A nanobody against a DUF7674 domain-containing protein

The surface that the nanobody covered on its target, a DUF7674 domain-containing protein, comprised a largely hydrophobic helical patch, a helical stretch bearing acidic side chains, and neighbouring loops. All structures were predicted, and every change in binding came from a computational model's scoring of those interfaces rather than from measurement.

Target sequence: MEMEYNELINDARKRIPEFDAEYRRQREEDILDADSGVHVVFAYAFVPIAVKAAESDDKNLQKEVFGFIEDMAKEKDKAVSEVCDFTVMEGLRDEVSEDILKPLLGRESLLSLSAVSGYMNAGG

Starting nanobody: QVQLQESGGGLVEAGGSLRLSCLGSGLVLDLNKVGWFRQAPGKEREFVASINWITGRTNYADSVKGRFTISRDNAKNTVYLQMSSLKPEDTAVYYCAGRLLIGEYVWGQGTQVTVSS

Modelled complex:
């Protein structure tokens, strides 16, 4: 089944219980609301869970999170792959070393990581 | 969408302090990072400091570490650069820049900082 941009939040909530819990927490705390966009929701709720997964020994959480990231990276729809590239992968690279990330990434996620690795921090 | 406005520049003696402000307006939740860059006459624009809008993580150029502090007040949509122990070589136009979650940049207009010896 192809991932669709407008379903990404719901798809992630279904596949990753820990992301669902974090999303619900941020909704209850009024950090996020029903109008928060996909990039915002992924930056605020998904990326922290992905950082946690990358830095933990929790193999199930790693499989859930990085499997979802790889599925986004495979999508031909630019709206989906841009969430992966600009929000998820850039966020992960800022917080987690490449040595930790690379073993967790699939083929398309590795291509995404390579594309963002040339960025200067806050560069113009 | 997102607009940035700098303030707080001016003339200061060496060893002195200034605080720059960068006010964001519009869709500020779209910001990933906000940072300061500077450009002296005849030189390329260089990174000074940044703060992650979401996590608060900071980063600094080596030339300013220990002297400059970047901070944020998300309730006021404002990022500050507290500059201390200023040197003549800190003289430049200081630009606020925002990195958006969609990968684009937005820039302020710049504010002049002049440090006299």
């Amino acid at each position: 089944m192809e991932m669709e941009y407008n379903e990404l939040i719901n798809d992630a909530r279904k596949r990753i219980p820990e992301f669902d819990a974090e999303y619900r927490r941020q909704r209850e705390e009024d950090i996020l609301d029903a109008d928060s966009g996909v990039h915002v929701v992924f930056a605020y709720a998904f990326v922290p869970i992905a950082v946690k997964a990358a830095e933990s020994d929790d193999k199930n959480l790693q499989k859930e999170v990085f499997g979802f990231i790889e599925d986004m990276a495979k999508e031909k729809d630019k709206a989906v792959s841009e969430v992966c590239d600009f929000t998820v992968m850039e966020g992960l690279r800022d917080e987690v070393s490449e040595d930790i990330l690379k073993p967790l990434l699939g083929r398309e996620s590795l291509l995404s990581l390579s594309a963002v690795s040339g960025y200067m921090n806050a560069g113009g | 969408q997102v607009q940035l406005q700098e303030s707080g520049g001016g003339l200061v003696e060496a060893g002195g302090s200034l605080r720059l402000s960068c006010l964001g307006s519009g869709l500020v939740l779209d910001l990933n990072k906000v940072g300061w860059f500077r450009q002296a006459p005849g030189k390329e624009r260089e990174f000074v400091a940044s703060i992650n809008w979401i996590t608060g993580r900071t980063n600094y150029a080596d030339s300013v570490k220990g002297r400059f502090t970047i901070s944020r007040d998300n309730a006021k949509n404002t990022v500050y650069l507290q500059m201390s122990s200023l040197k003549p070589e800190d003289t430049a136009v200081y630009y606020c820049a925002g990195r958006l979650l969609i990968g684009e940049y937005v820039w302020g207009q710049g504010t002049q900082v002049t440090v006299s010896s």

Residues were numbered sequentially along each chain, not by an antibody scheme. Each step mutated the best binder so far, called the baseline.

The first step, asparagine 59 to aspartate in CDR2, was superior by the score and became the baseline. Asn59 had rested against the target's Asn121, whereas Asp59 had no consistent partner, so the contacts did not explain the gain.

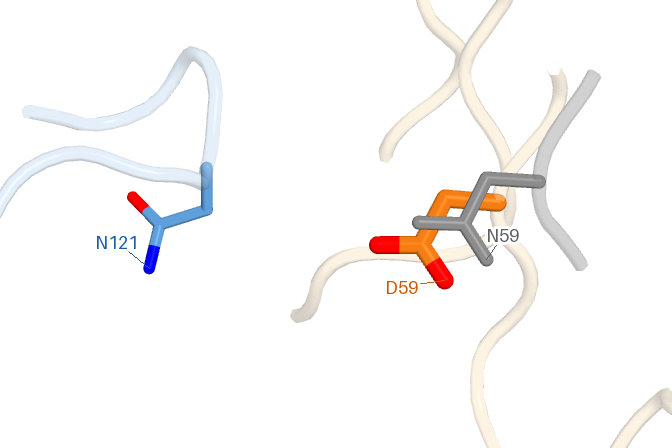
Asparagine 59 to aspartate near target Asn121, with the old side chain gray, the new one orange and target residues blue. Here and below, any dashes link polar atoms that lie close in one sampled model; the discussion ignores those that don't recur across predictions.

Arginine 57 to methionine in CDR2, together with arginine 99 to phenylalanine in CDR3, was far inferior and was discarded. Arg57 had hydrogen-bonded to the backbone of target Asp94, while Arg99 had formed a salt bridge with target Glu90 and lain against target Tyr119. The mutant could not be placed reliably. Losing positive charge beside an acidic helix was a plausible cause, but the two mutations were not separated.

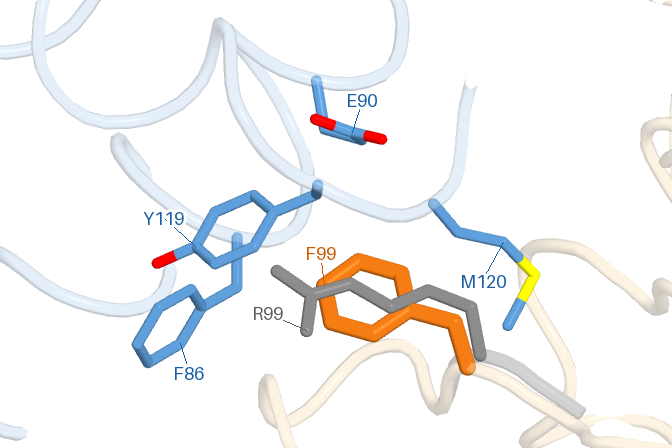
Arginine 99 to phenylalanine, with target Phe86, Glu90, Tyr119 and Met120.

Changing leucine 101 to phenylalanine and tyrosine 105 to valine, both in CDR3, gave a far inferior score, leaving the baseline intact. Leu101 had nestled against the target's His39, Val40 and Ala43, its backbone hydrogen-bonded to target His39 and Thr87; Tyr105 had only grazed target Gly123 and Gly124. No dependable binding geometry emerged, perhaps because the ring did not fit the leucine's site.

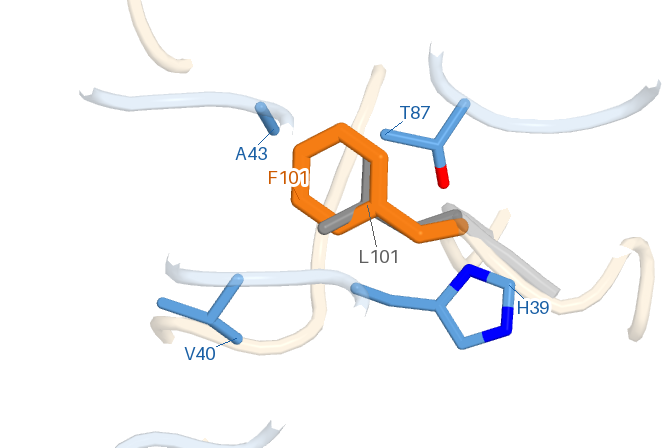
Leucine 101 to phenylalanine, with target His39, Val40, Ala43 and Thr87.

Leucine 29 to arginine in CDR1 was far superior by the score and was carried forward. Leu29 had lain against target Val40 and Tyr44. Arg29 kept the tyrosine contact and added a hydrogen bond to the backbone of target Ile31, suggesting that its long stem replaced some leucine packing while its polar tip reached the loop. The binder's Lys33 and Arg57 also gained contact with target Asp94 and Glu95, respectively.

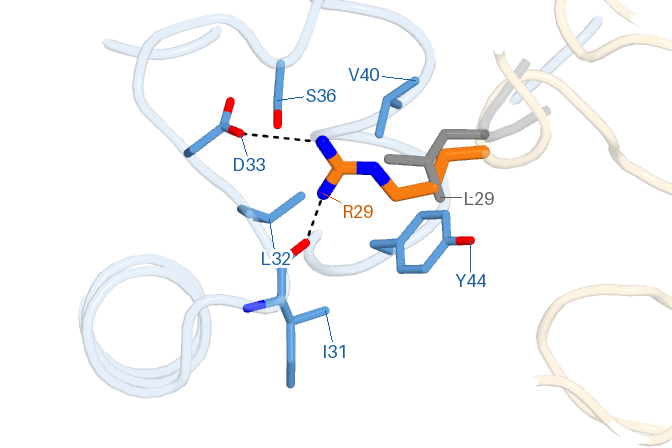
Leucine 29 to arginine, with target Ile31, Leu32, Asp33, Ser36, Val40 and Tyr44.

Reverting aspartate 59 to asparagine proved far inferior, and aspartate stayed. In this baseline Asp59 touched target Asn121 and hydrogen-bonded to the backbone of target Ala122. Asn59 held neither contact steadily, which may have accounted for the loss in this setting.

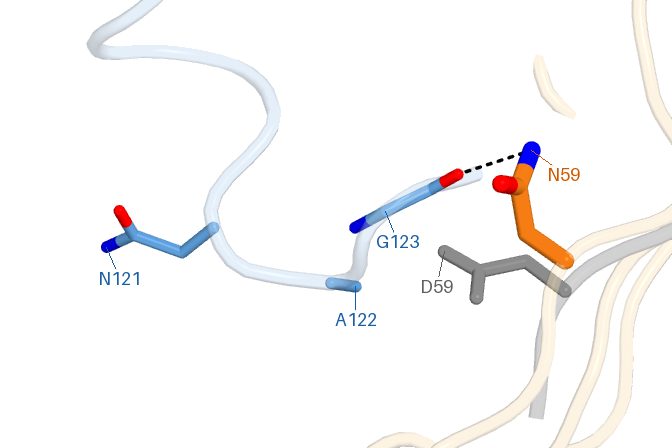
Aspartate 59 to asparagine, with target Asn121, Ala122 and Gly123.

Asparagine 32 to arginine in CDR1, paired with isoleucine 102 to threonine in CDR3, was superior, and both entered the baseline. Asn32 had scarcely reached target Phe86 and Glu90, whereas Arg32 formed salt bridges with target Glu90 and Asp94. Thr102 lay against target His39, as isoleucine had. The new charge pairing suited the acidic helix, although neither mutation could be credited alone.

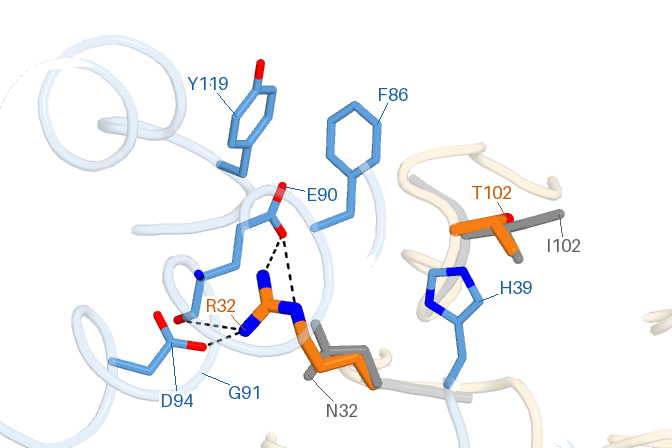
Asparagine 32 to arginine and isoleucine 102 to threonine, with target residues including His39, Glu90 and Asp94.

Serine 50 to proline in CDR2 left the score about level and was not adopted. The serine's hydrogen bond to the backbone of target Met120 gave way to a glancing contact, and binder Asp59 lost its packing against target Asn121, without evident cost.

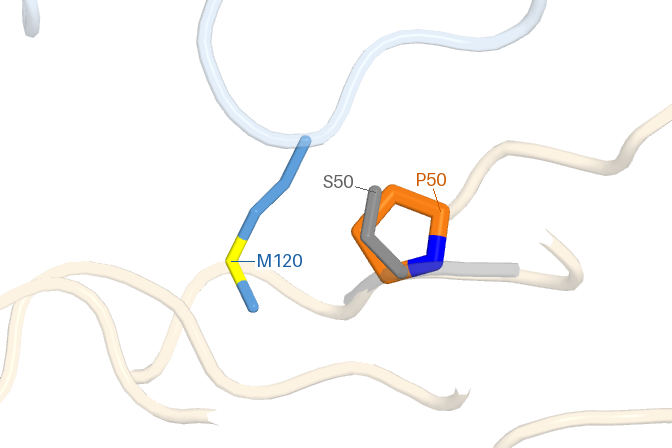
Serine 50 to proline, with target Met120.

The next step combined aspartate 30 to methionine with glycine 35 to arginine in CDR1; it was comparable by the score, and the baseline stood. Met30 settled against target His39 and Val40, where aspartate had only brushed the valine. Gly35 had skimmed target Met120, while Arg35 hydrogen-bonded to the backbone of target Gly124. Losses elsewhere may have offset these gains: binder Arg29 lost a hydrogen bond to target Tyr44, and binder Lys33 and Phe37 came away from target Met120.

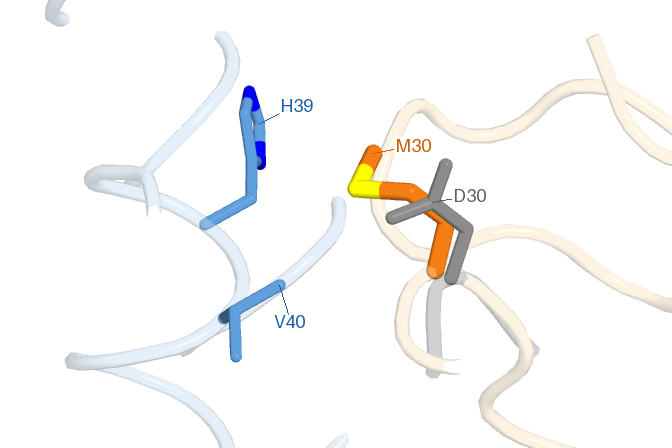
Aspartate 30 to methionine, with target His39 and Val40.

Serine 50 to isoleucine was inferior and was dropped. The hydrogen bond to target Met120 disappeared, the binder's Lys33 and Phe47 lost their packing against that methionine, and binder Asp59 lost its own against target Asn121. Lys33 also came near the like charge of target Arg93. Since proline had been tolerated without the hydrogen bond, disturbance by the bulkier side chain seemed the likelier cause.

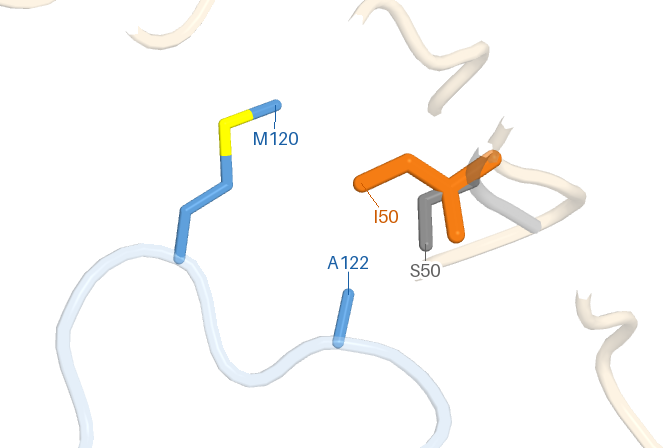
Serine 50 to isoleucine, with target Met120 and Ala122.

Aspartate 59 to asparagine, now tried in a binder carrying Arg32 and Thr102, was superior by the score and was retained. Asp59 had touched target Asn121 and Ala122 and bonded to the latter's backbone; Asn59 instead both touched and hydrogen-bonded to target Asn121. The same mutation had earlier been far inferior, so the preference here apparently depended on the surrounding sequence or on variation between predictions.

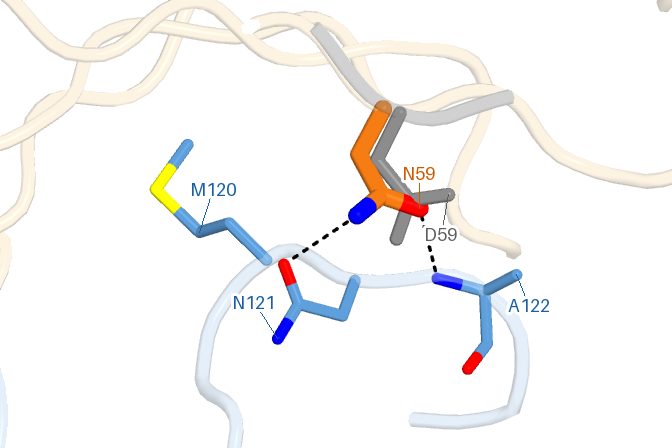
Aspartate 59 to asparagine, with target Met120, Asn121 and Ala122.

With arginine 32 to glycine the score was essentially unchanged, and arginine remained. Its salt bridges to target Glu90 and Asp94 vanished, but binder Lys33 paired with Glu90, giving up hydrogen bonds to target Tyr119 and Asn121, and binder Asn52 bonded to Asp94. Neighbours thus appeared able to compensate.

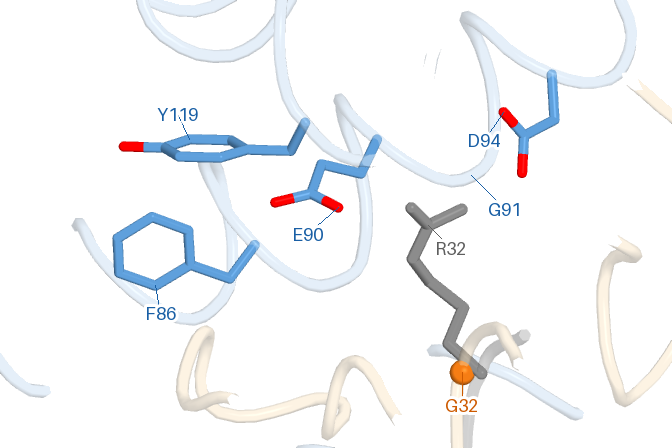
Arginine 32 to glycine, with target Phe86, Glu90, Gly91, Asp94 and Tyr119.

Arginine 99 to serine was far inferior and was rejected. The salt bridge with target Glu90 and the packing against target Tyr119 were replaced by marginal contact with target Met120. The binder's Tyr105 and Trp107 gained contact with Tyr119, but seemingly could not make up for the long, charged side chain.

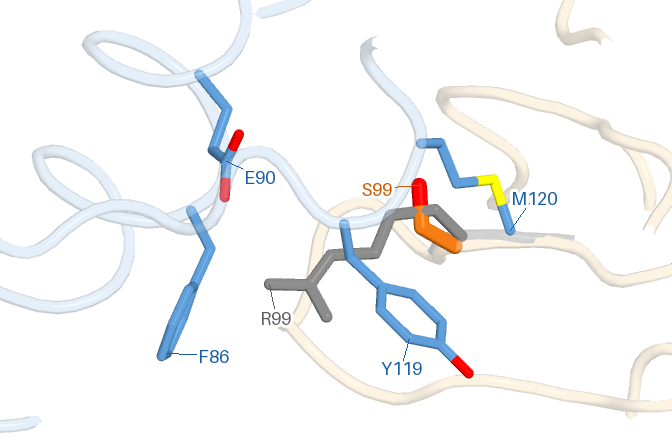
Arginine 99 to serine, with target Phe86, Glu90, Tyr119 and Met120.

Aspartate 30 to leucine scored on a par with the baseline and was not kept. Both side chains merely grazed target Val40, consistent with a peripheral position that gained little from hydrophobicity.

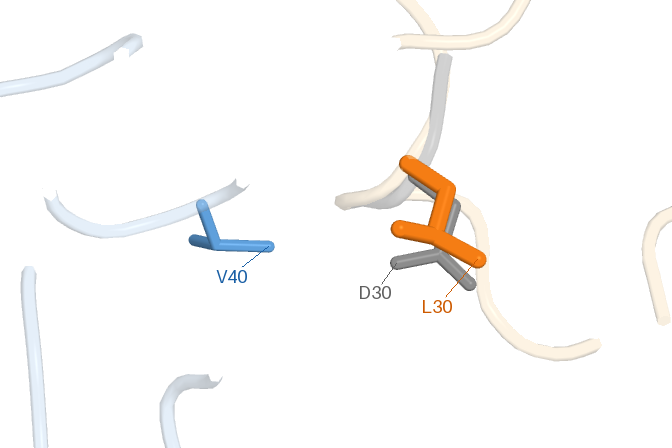
Aspartate 30 to leucine, with target Val40.

Leucine 101 to phenylalanine, this time alone, was far inferior by the score and was set aside. The leucine's fit against target His39, Val40 and Ala43 again gave way to a complex that could not be predicted with confidence. This mutation was therefore sufficient for such a loss, probably because the rigid ring crowded the site and disrupted the backbone hydrogen bonds.

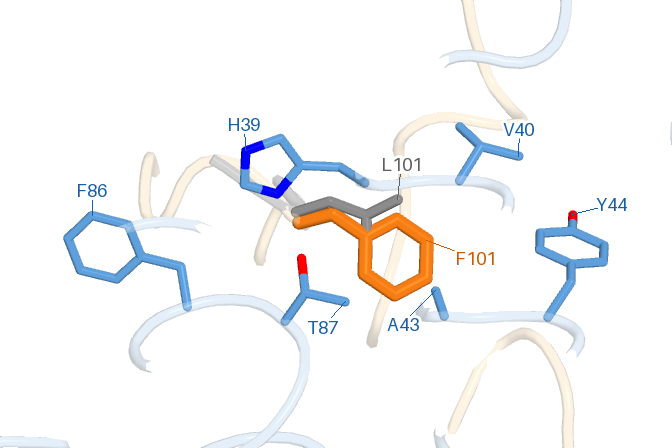
Leucine 101 to phenylalanine, with target His39, Val40, Ala43, Tyr44, Phe86 and Thr87.

Mutating glycine 103 to aspartate in CDR3 produced a far inferior design, and glycine stayed. Asp103 pressed against target Phe86, which glycine had hardly reached. Despite some new contacts elsewhere, binder Arg32 and Lys33 lost hydrogen bonds to the backbones of target Glu90 and Tyr119, respectively. A carboxylate may have been poorly suited to an aromatic face near acidic residues, or the loop may have needed glycine's flexibility.

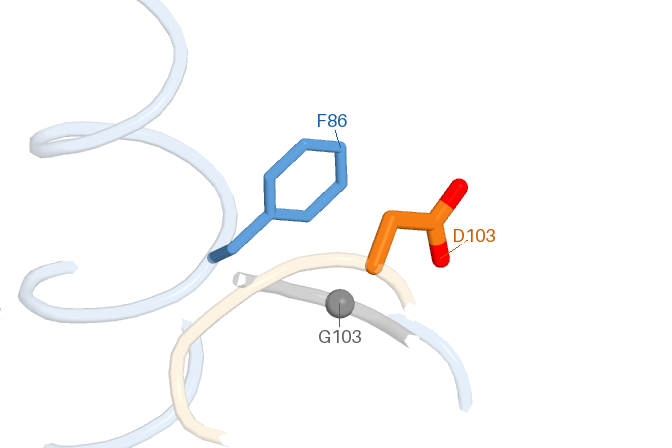
Glycine 103 to aspartate, with target Phe86.

Arginine 99 to lysine was far inferior by the score, so the baseline held. Lys99 preserved the salt bridge with target Glu90 and bonded to the backbone of target Ser117, but no longer lay against target Tyr119. The binder's Arg29, Arg32 and Lys33 also lost contacts. Charge alone thus seemed insufficient, and arginine's flat guanidinium group probably mattered too.

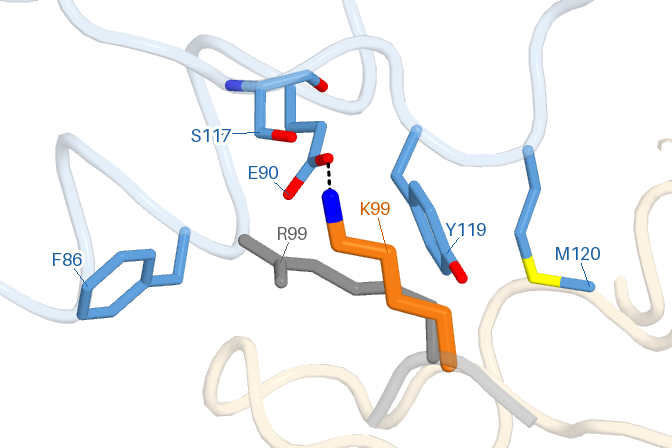
Arginine 99 to lysine, with target Phe86, Glu90, Ser117, Tyr119 and Met120.

The best design overall carried leucine 29 to arginine, asparagine 32 to arginine and isoleucine 102 to threonine, with position 59 back at asparagine. It was far superior to the start by the score, and its interface was predicted with confidence.

Final nanobody: QVQLQESGGGLVEAGGSLRLSCLGSGLVRDLRKVGWFRQAPGKEREFVASINWITGRTNYADSVKGRFTISRDNAKNTVYLQMSSLKPEDTAVYYCAGRLLTGEYVWGQGTQVTVSS

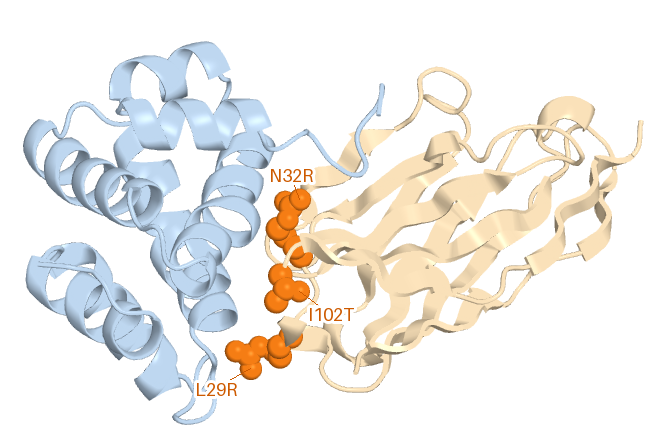
The final complex, with the target pale blue, the binder pale orange and side chains differing from the start as orange spheres.

Against the target's hydrophobic patch, the predictions favored a binder with leucine at 101 and arginine at 29, the latter combining packing with a hydrogen bond to the adjacent loop. Against the target's Glu90, Asp94 and Glu95 they favored a positively charged face, especially arginine at 99, which also met target Tyr119. Binder Lys33 and Arg57 supplied further salt bridges but were never tested alone, while Arg32 was replaceable. Beside target Met120, compact serine or proline suited position 50; position 30 was permissive, and 59 showed no fixed preference. The changes to avoid, for predicted binding, were phenylalanine at 101, isoleucine at 50, aspartate at 103 and replacement of Arg99, even by lysine.